Mutating an antibody Fv against a NifX-family protein

The starting design was an antibody Fv modelled against a bacterial NifX-family protein, a predicted Fe-Mo cluster-binding protein. All structures and binding effects described here were computed, and none was measured.

Target sequence: MKIAISTSGTTLEADLDKRFGRAEKFVIYDLEKDTFEVIDNTQNLNLPQGAGIQAGKTIAGSGAGAIITGHVGPKAYTTLNSADIDIYFAEGGTIKSLVEDFKNNKLTKAEGPDKEGHWS

Starting design: VH: QVQLVQSGAEVKKPGASVKVSCKASGYTFGSNKLNWMRQAPGQGLEWMGWIVMDFGVSTYADKFQGRVTFTLDTSISTAYMELSRLRSDDTAVYYCARLRLTEDVVESYWGQGTLVTVSS VL: DVVMTQSPLSLPVTLGQPASISCRSSQSLLYKKNNNRLHWYLQKPGQSPQLLIYLASNRASGVPDRFSGSGSGTDFTLKISRVEAEDVGVYYCMQNISSSLTFGQGTKLEIK

Predicted structure:
Amino acid sequence: MKIAISTSGTTLEADLDKRFGRAEKFVIYDLEKDTFEVIDNTQNLNLPQGAGIQAGKTIAGSGAGAIITGHVGPKAYTTLNSADIDIYFAEGGTIKSLVEDFKNNKLTKAEGPDKEGHWS
Amino acid sequence: QVQLVQSGAEVKKPGASVKVSCKASGYTFGSNKLNWMRQAPGQGLEWMGWIVMDFGVSTYADKFQGRVTFTLDTSISTAYMELSRLRSDDTAVYYCARLRLTEDVVESYWGQGTLVTVSS
Amino acid sequence: DVVMTQSPLSLPVTLGQPASISCRSSQSLLYKKNNNRLHWYLQKPGQSPQLLIYLASNRASGVPDRFSGSGSGTDFTLKISRVEAEDVGVYYCMQNISSSLTFGQGTKLEIK
């Protein structure tokens, strides 16, 4: 299983970037092998609209089954959900710490766009 | 509530192509990922790949890479699987299926299957 | 790819007796704590596969309680406490921990 984390860095010591669509990079972490790859997202940073949709398509193509980020808008949520990608919210931390939090069920799974928080 | 209705049986000669349709009906909020499987006579299930019906990102199993193409007609909620350069060992029942099996979502909807027979 | 290995591949059973099917994966199917991405399907003769067990141990809606699943990581078991005639078919384990799905070879259950 692979999980994605939004960031601006290139190592497991990098911090979470809470932005999803406007994050410079995504770390794709392989939970089985404990290895990772870095995907560049800088092409999407200058989009006037649709950065969340394009980032969502990038994550869908990466093979990740989940994304850890700070928030997602409605269109990004729909894009990720359409690809069966679970969304987890975090307030910060290093990529390494967030991988451990994910494994230990310490992250909140999104049930909708971040700005609504909870709707149930 | 989701129903998947596939096109009818087909008989093809070696070297031809076949295009199987899968029409989705019934609306379910959430994932729109569609899997394709096949099953040769007396054999087990074999995964061919998936497509995200909202925006067309696809993944193909290595065995079928280069011979299979998934396409969409979103105006009629229909997905297509096209398999080219057919051989006799491509004789199988082909299935489309919507599969999401998580803590929060249990979706296992299968089409009725489409028999494709490849014979000279 | 995650390789799924079932045993036995053929399972003749007397009506009313228990049955057990093993599934082993080449990689851990543990997505996160208490979440194993392993599922069991039954394909009855002439039908599409139907879900029996999801996430290793949860019965799908409408599945009788004589079906149970257990296991974690790489070793999983499907049990039928008392086999009935309607249980005839081929049983598959399936993993969805990776983006590519894989099935076990299938176990053909038949009444002897």

Binder residues carry H: (heavy chain) or L: (light chain), and target residues have no prefix. Numbering runs sequentially along each chain rather than following an antibody scheme.

The heavy chain sat over target residues 77–86 and the helix bearing K57 and A60. Its CDR-H1 backbone hydrogen-bonded to that of S82, and H:R100 formed salt bridges with D84 and D86. The light chain covered M1, E32, D86, Y88 and the stretch from F102 to N105. This design was the first template, meaning the best design so far, from which each candidate was made.

Candidate 1 was H:S31Q+H:V52N+L:S99D. H:S31 had hydrogen-bonded to D84, H:V52 had rested against S82 and A83, and L:S99 had grazed G63. Predicted association was strongly disfavored relative to the template. No reliable pose emerged, but placing a polar amide against the methyl group of A83 may have contributed.

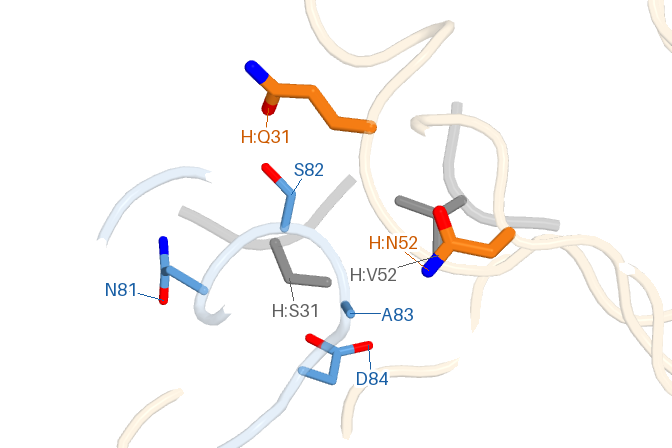
H:V52N and H:S31Q near target N81, S82, A83 and D84, with old side chains gray, new ones orange and target residues blue. Throughout, dashed lines are the polar contacts of just the one model drawn; some don't hold up in repeat predictions, and the text doesn't count them.

Candidate 2 was H:E103S+L:K32Y+L:I97D. H:E103 had no lasting contact, L:K32 had hydrogen-bonded to Y88 while lying along F102, K103 and N105, and L:I97 had touched M1. Relative to the template, these mutations greatly weakened the predicted association. The binder could not be placed with confidence. One possible cause was the charged aspartate facing hydrophobic M1.

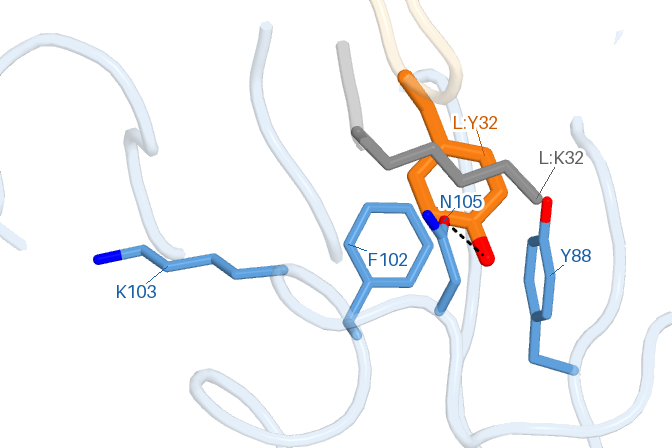
L:K32Y beside target Y88, F102, K103 and N105.

Candidate 3 was H:F55N+L:Q27K. The H:F55 ring had lain across K57, A60 and T79, and L:Q27 against E32. Binding was expected to be far weaker than the template's. The pose was uncertain, plausibly because a small amide could not cover the nonpolar surface under the ring, although L:Q27K could also have been responsible.

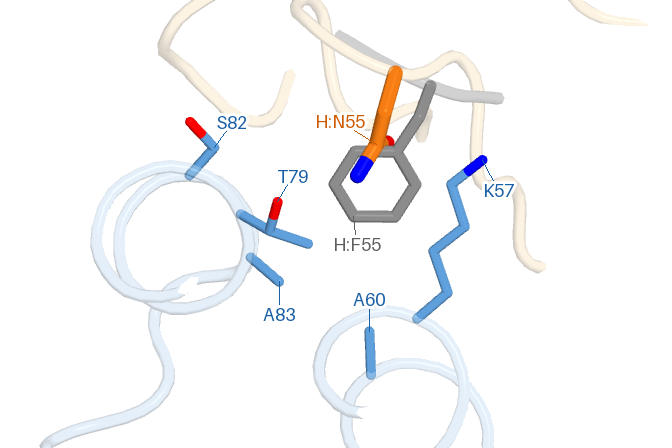
H:F55N beside target K57, A60 and T79.

Candidate 4, H:S31R+L:R37N, replaced the serine bonded to D84 and the arginine paired with D86. Its predicted association was on par with the template's. H:R31 only brushed S82, and L:N37 had no steady partner. The H:K33 backbone bond to S82 and the H:D104 salt bridge to K109 also disappeared, suggesting that these polar contacts were dispensable.

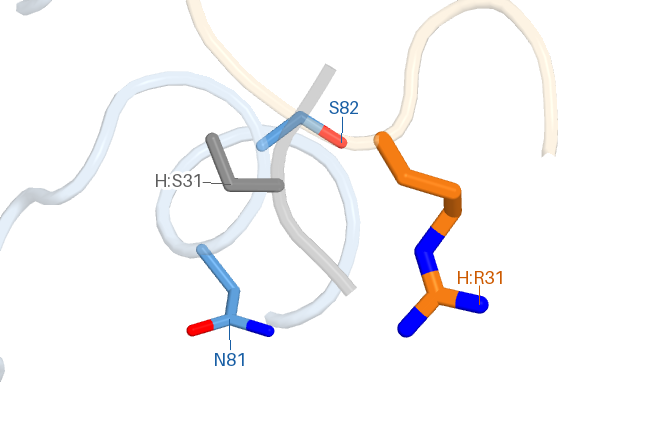
H:S31R near target N81 and S82, with the old binder laid onto the new pose.

Candidate 5 was H:V52L+H:D104S+L:R37H. H:V52 had contacted S82 and A83, while H:D104 and L:R37 had paired with K109 and D86, respectively. The mutations left modelled association essentially unchanged from the template. H:L52 stayed against A83, both salt bridges vanished, H:K33 and H:D54 lost contacts, and L:K32 gained a hydrogen bond to N105. Salt bridges must compete with water, which may explain why these seemed to matter little.

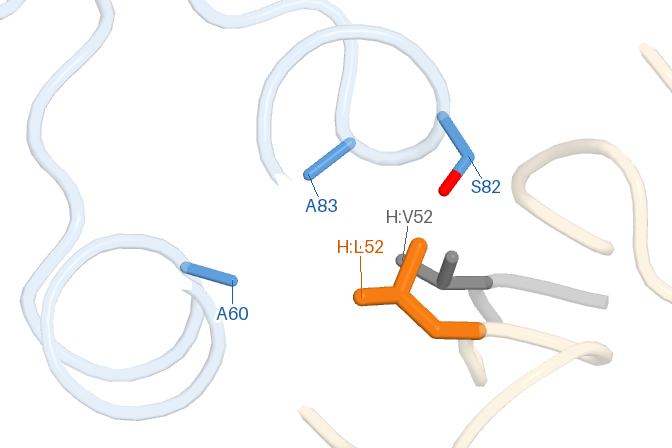
H:V52L beside target A60, S82 and A83.

Candidate 6 was H:S31I+H:F55A+L:Y31F. H:S31 had bonded to D84, H:F55 had covered K57, A60 and T79, and L:Y31 had rested on M1 and F102 while hydrogen-bonding to D86. Expected binding fell far below the template's, with no dependable pose. Removing the H:F55 ring was again a suspect, but its effect could not be separated from that of the lost hydroxyls.

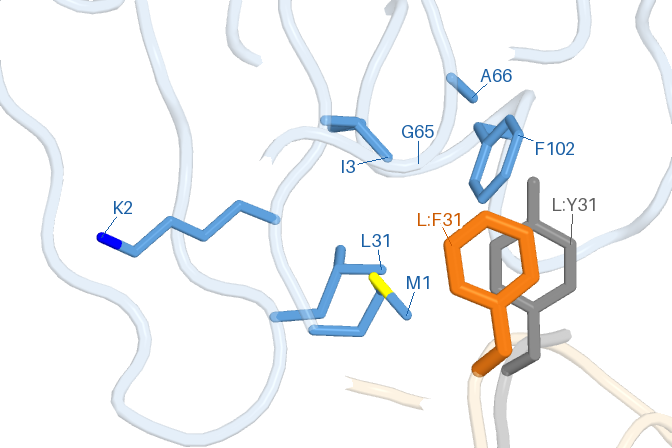
L:Y31F near target M1, L31, A66 and F102.

Candidate 7 was H:S108D+L:I97Q+L:L101I. Of the old residues, only L:I97 had steadily touched the target, at M1. Predicted association roughly matched the template's. L:Q97 lay against M1 and added a backbone hydrogen bond to it, while H:V52 lost contact with S82. Glutamine's methylene groups probably stood in for isoleucine.

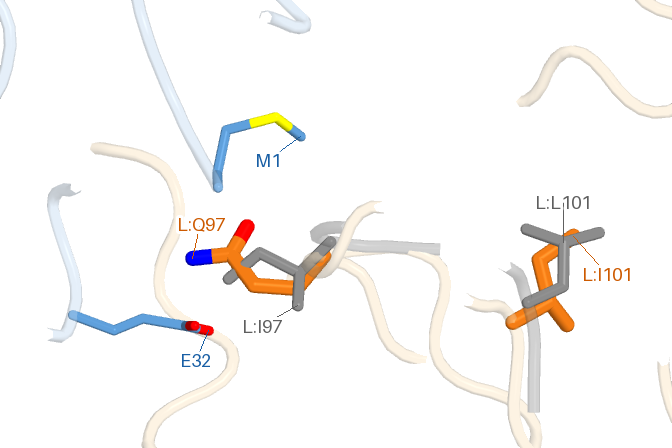
L:I97Q and L:L101I with target M1 and E32.

Candidate 8 was H:D104R+L:K32Y+L:K33Q. H:D104 had paired with K109, L:K32 had contacted Y88, F102, K103 and N105, and L:K33 had made backbone hydrogen bonds to K103 and N105. Relative to the template, the set strengthened the predicted association, and it was carried forward. H:R104 formed a salt bridge with E111 despite the like charge of nearby K109. L:Y32 lay against Y88, N105 and K109, while L:Q33 only skimmed N105. The new charge pair and aromatic packing may have outweighed the losses, which included the contact of L:Y31 with F102.

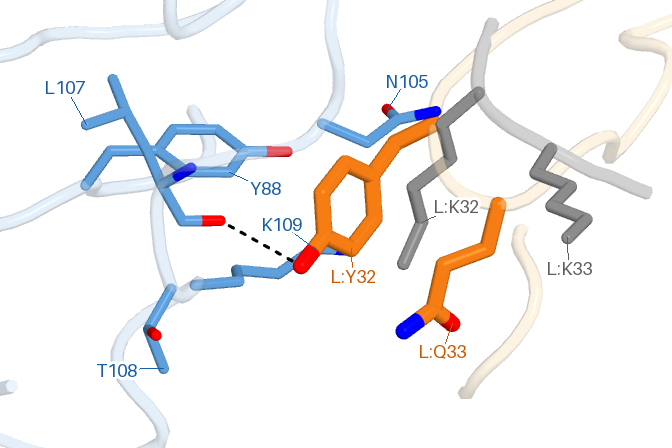
L:K32Y and L:K33Q near target Y88, N105 and K109, with the old binder laid onto the new pose.

Candidate 9 was H:D54N+L:Y32W+L:I97V. H:D54 had pressed against S82 and hydrogen-bonded to it, L:Y32 had contacted Y88, N105 and K109, and L:I97 had by now only grazed M1. Binding was expected to be weaker than the new template's. H:N54 kept only the hydrogen bond, L:W32 lost N105, and L:V97 remained marginal. Looser packing was a plausible cause.

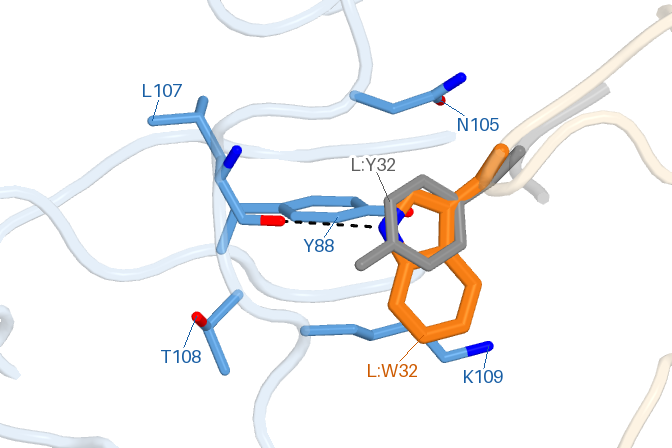
L:Y32W beside target Y88, N105 and K109.

Candidate 10, H:S31D+L:Y32L, replaced a serine resting on D84 and the tyrosine against Y88, N105 and K109. Its computed association was disfavored relative to the template. H:D31 scarcely reached S82, while L:L32 and L:Y31 both met F102. Losing the tyrosine's contacts or bringing a carboxylate near D84 could have been the cost.

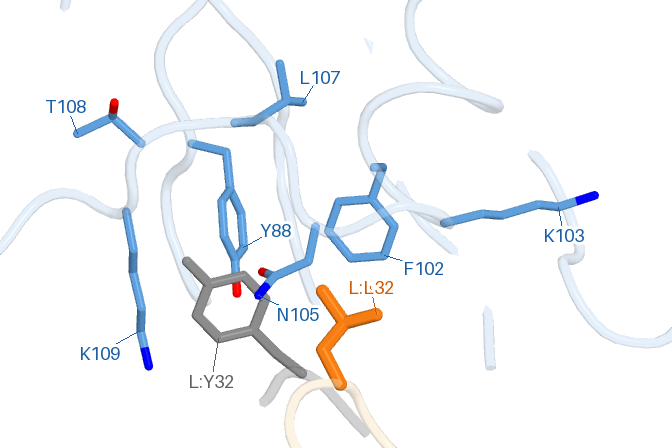
L:Y32L beside target Y88, F102, N105 and K109.

Candidate 11 was H:K33S+H:F55L+L:I97L. H:K33 had lain along A83 and D84, H:F55 had covered K57, A60 and T79, and L:I97 had brushed M1. The mutations weakened modelled association relative to the template. H:S33 made only glancing contacts, and H:L55 lost A60. The smaller side chains apparently gave up more than was gained by L:L97 on M1, H:W50 on A83 and a hydrogen bond from L:Q27 to E32.

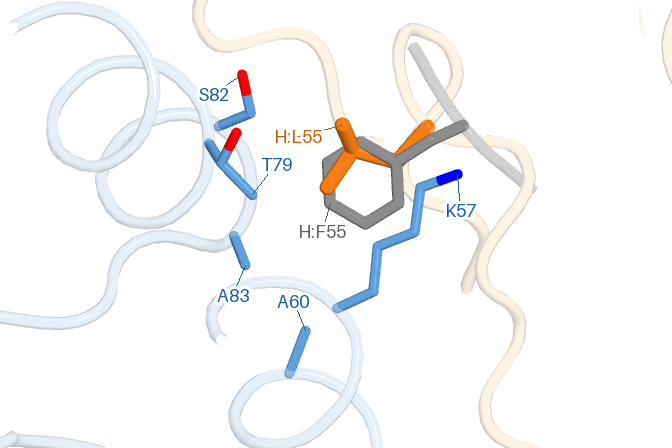
H:F55L beside target K57, A60 and T79.

Candidate 12 was H:D54Q+H:V57T. H:D54 had bonded to S82, and H:V57 had sat against A60. Binding was expected to be much weaker than the template's. H:Q54 kept the hydrogen bond, but neither it nor H:V52 fitted closely against S82, and H:T57 only skimmed K57, A60 and G61. Poorer packing probably contributed, though these modest changes did not fully explain so large an effect.

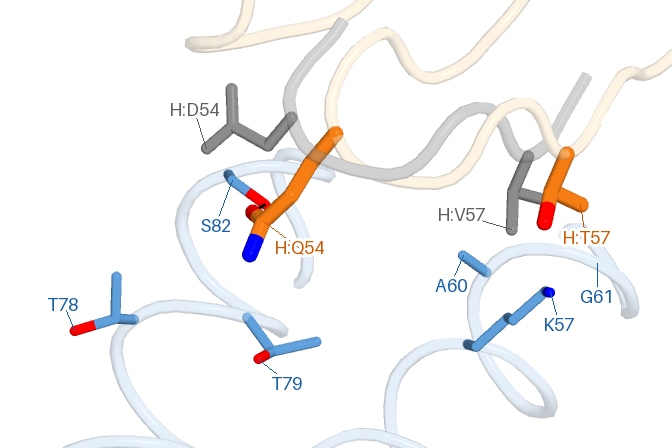
H:V57T and H:D54Q near target K57, A60, G61 and S82.

Candidate 13 was H:G30Q+H:K33D. H:G30 had lightly touched N81 and S82, and H:K33 had rested on A83 and D84. Predicted association was heavily disfavored relative to the template, and no trustworthy pose resulted. The aspartate may have repelled D84, or replacing glycine may have strained the loop.

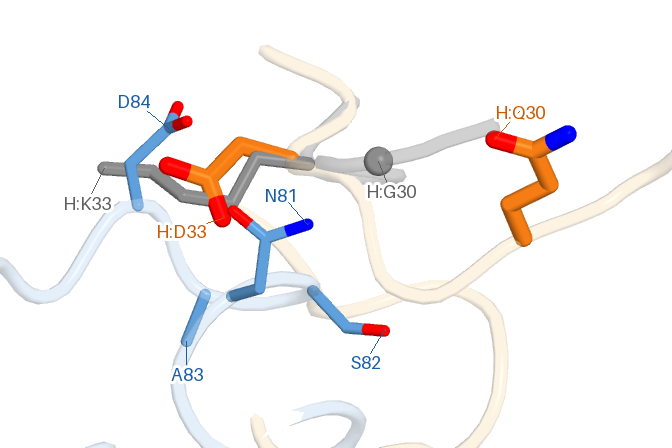
H:K33D and H:G30Q near target N81, S82, A83 and D84, with the variant laid onto the earlier design's pose.

Candidate 14 was L:Y32K+L:I97Y. It restored the original lysine in place of the tyrosine on Y88, N105 and K109, and replaced an isoleucine that hardly reached M1. The pair strengthened predicted association relative to the template and was kept. L:K32 lay along Y88 and F102, hydrogen-bonding to N105 and the F102 backbone, and L:Y31 regained F102. L:Y97 covered M1 and E32 and hydrogen-bonded to E32. Both new side chains combined a nonpolar body with a polar tip, so either could have driven the gain.

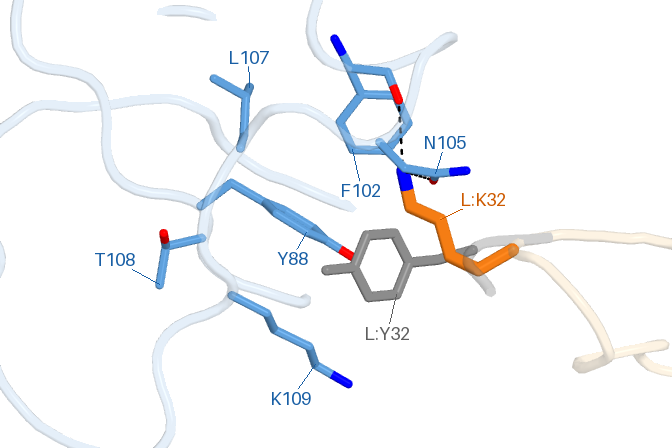
L:Y32K beside target Y88, F102 and N105.

Candidate 15 was H:K33W+L:S99H. In this template, H:K33 had made a backbone bond to S82 and a salt bridge with D84, and L:S99 had sat against G63. Expected binding was far weaker than the template's. The binder adopted a different pose, with both new rings against A60 and A83, H:W33 hydrogen-bonded to S82 and L:H99 to the A83 backbone. The original arrangement probably lacked room for the added bulk.

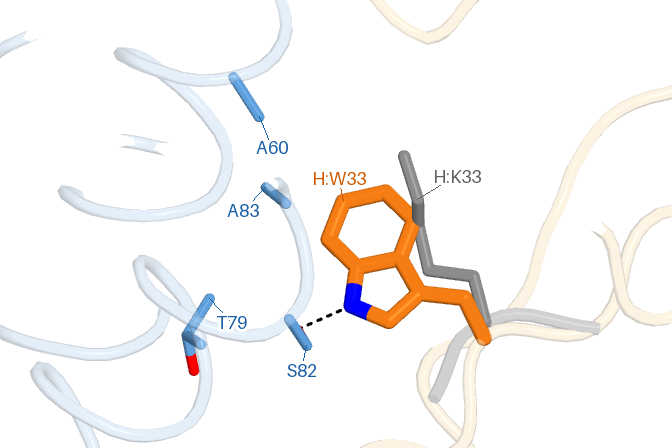
H:K33W near target A60, S82 and A83, with the old binder laid onto the new pose.

Candidate 16, L:Q33P, replaced a glutamine that had only brushed N105. Its predicted association was favored over the template's, and the mutation was retained. L:P33 settled against N105, while H:K33 lost its salt bridge with D84. As the sole mutation, proline accounted for the gain, perhaps through closer packing or by stiffening CDR-L1.

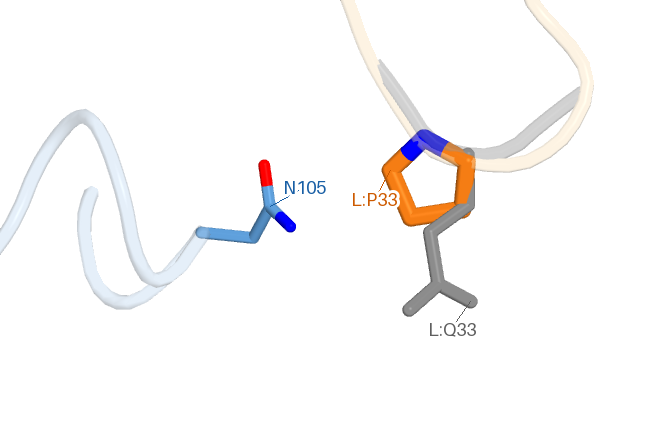
L:Q33P beside target N105.

Candidate 16 was the best design overall, differing from the start by H:D104R+L:K33P+L:I97Y. Its predicted binding was far better than the starting design's, and its interface was modelled with confidence.

Final design: VH: QVQLVQSGAEVKKPGASVKVSCKASGYTFGSNKLNWMRQAPGQGLEWMGWIVMDFGVSTYADKFQGRVTFTLDTSISTAYMELSRLRSDDTAVYYCARLRLTERVVESYWGQGTLVTVSS VL: DVVMTQSPLSLPVTLGQPASISCRSSQSLLYKPNNNRLHWYLQKPGQSPQLLIYLASNRASGVPDRFSGSGSGTDFTLKISRVEAEDVGVYYCMQNYSSSLTFGQGTKLEIK

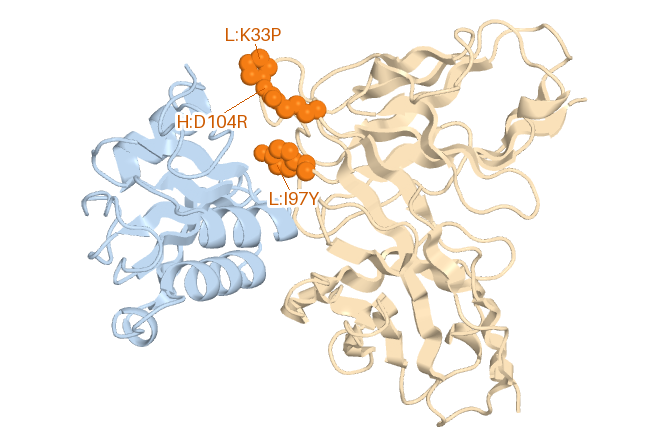
The final complex, with the target pale blue, the binder pale orange and side chains that differ from the start as orange spheres.

Against this target, the predictions favored close packing supported by hydrogen bonds. On the heavy chain, that meant aromatic H:F55 over K57, A60 and T79, aliphatic residues at H:52 and H:57 against A83 and A60, and H:D54 bonded to S82, with positive H:K33 and H:R100 (never varied) beside D84. On the light chain, it meant L:Y31 spanning M1, D86 and F102, lysine at L:32 along Y88 and F102, proline at L:33 against N105, and tyrosine at L:97 reaching M1 and E32. The L:R37 salt bridge appeared optional, and the role of H:R104 remained uncertain because its E111 contact was absent from the final model.

The predictions disfavored candidates that shrank H:F55, made H:52 or H:57 polar, put aspartate at H:31, H:33 or L:97 near the target's acidic residues, or crowded H:33 and L:99 with rings. Only the proline was tested alone, so the other preferences were inferred from mutations made together.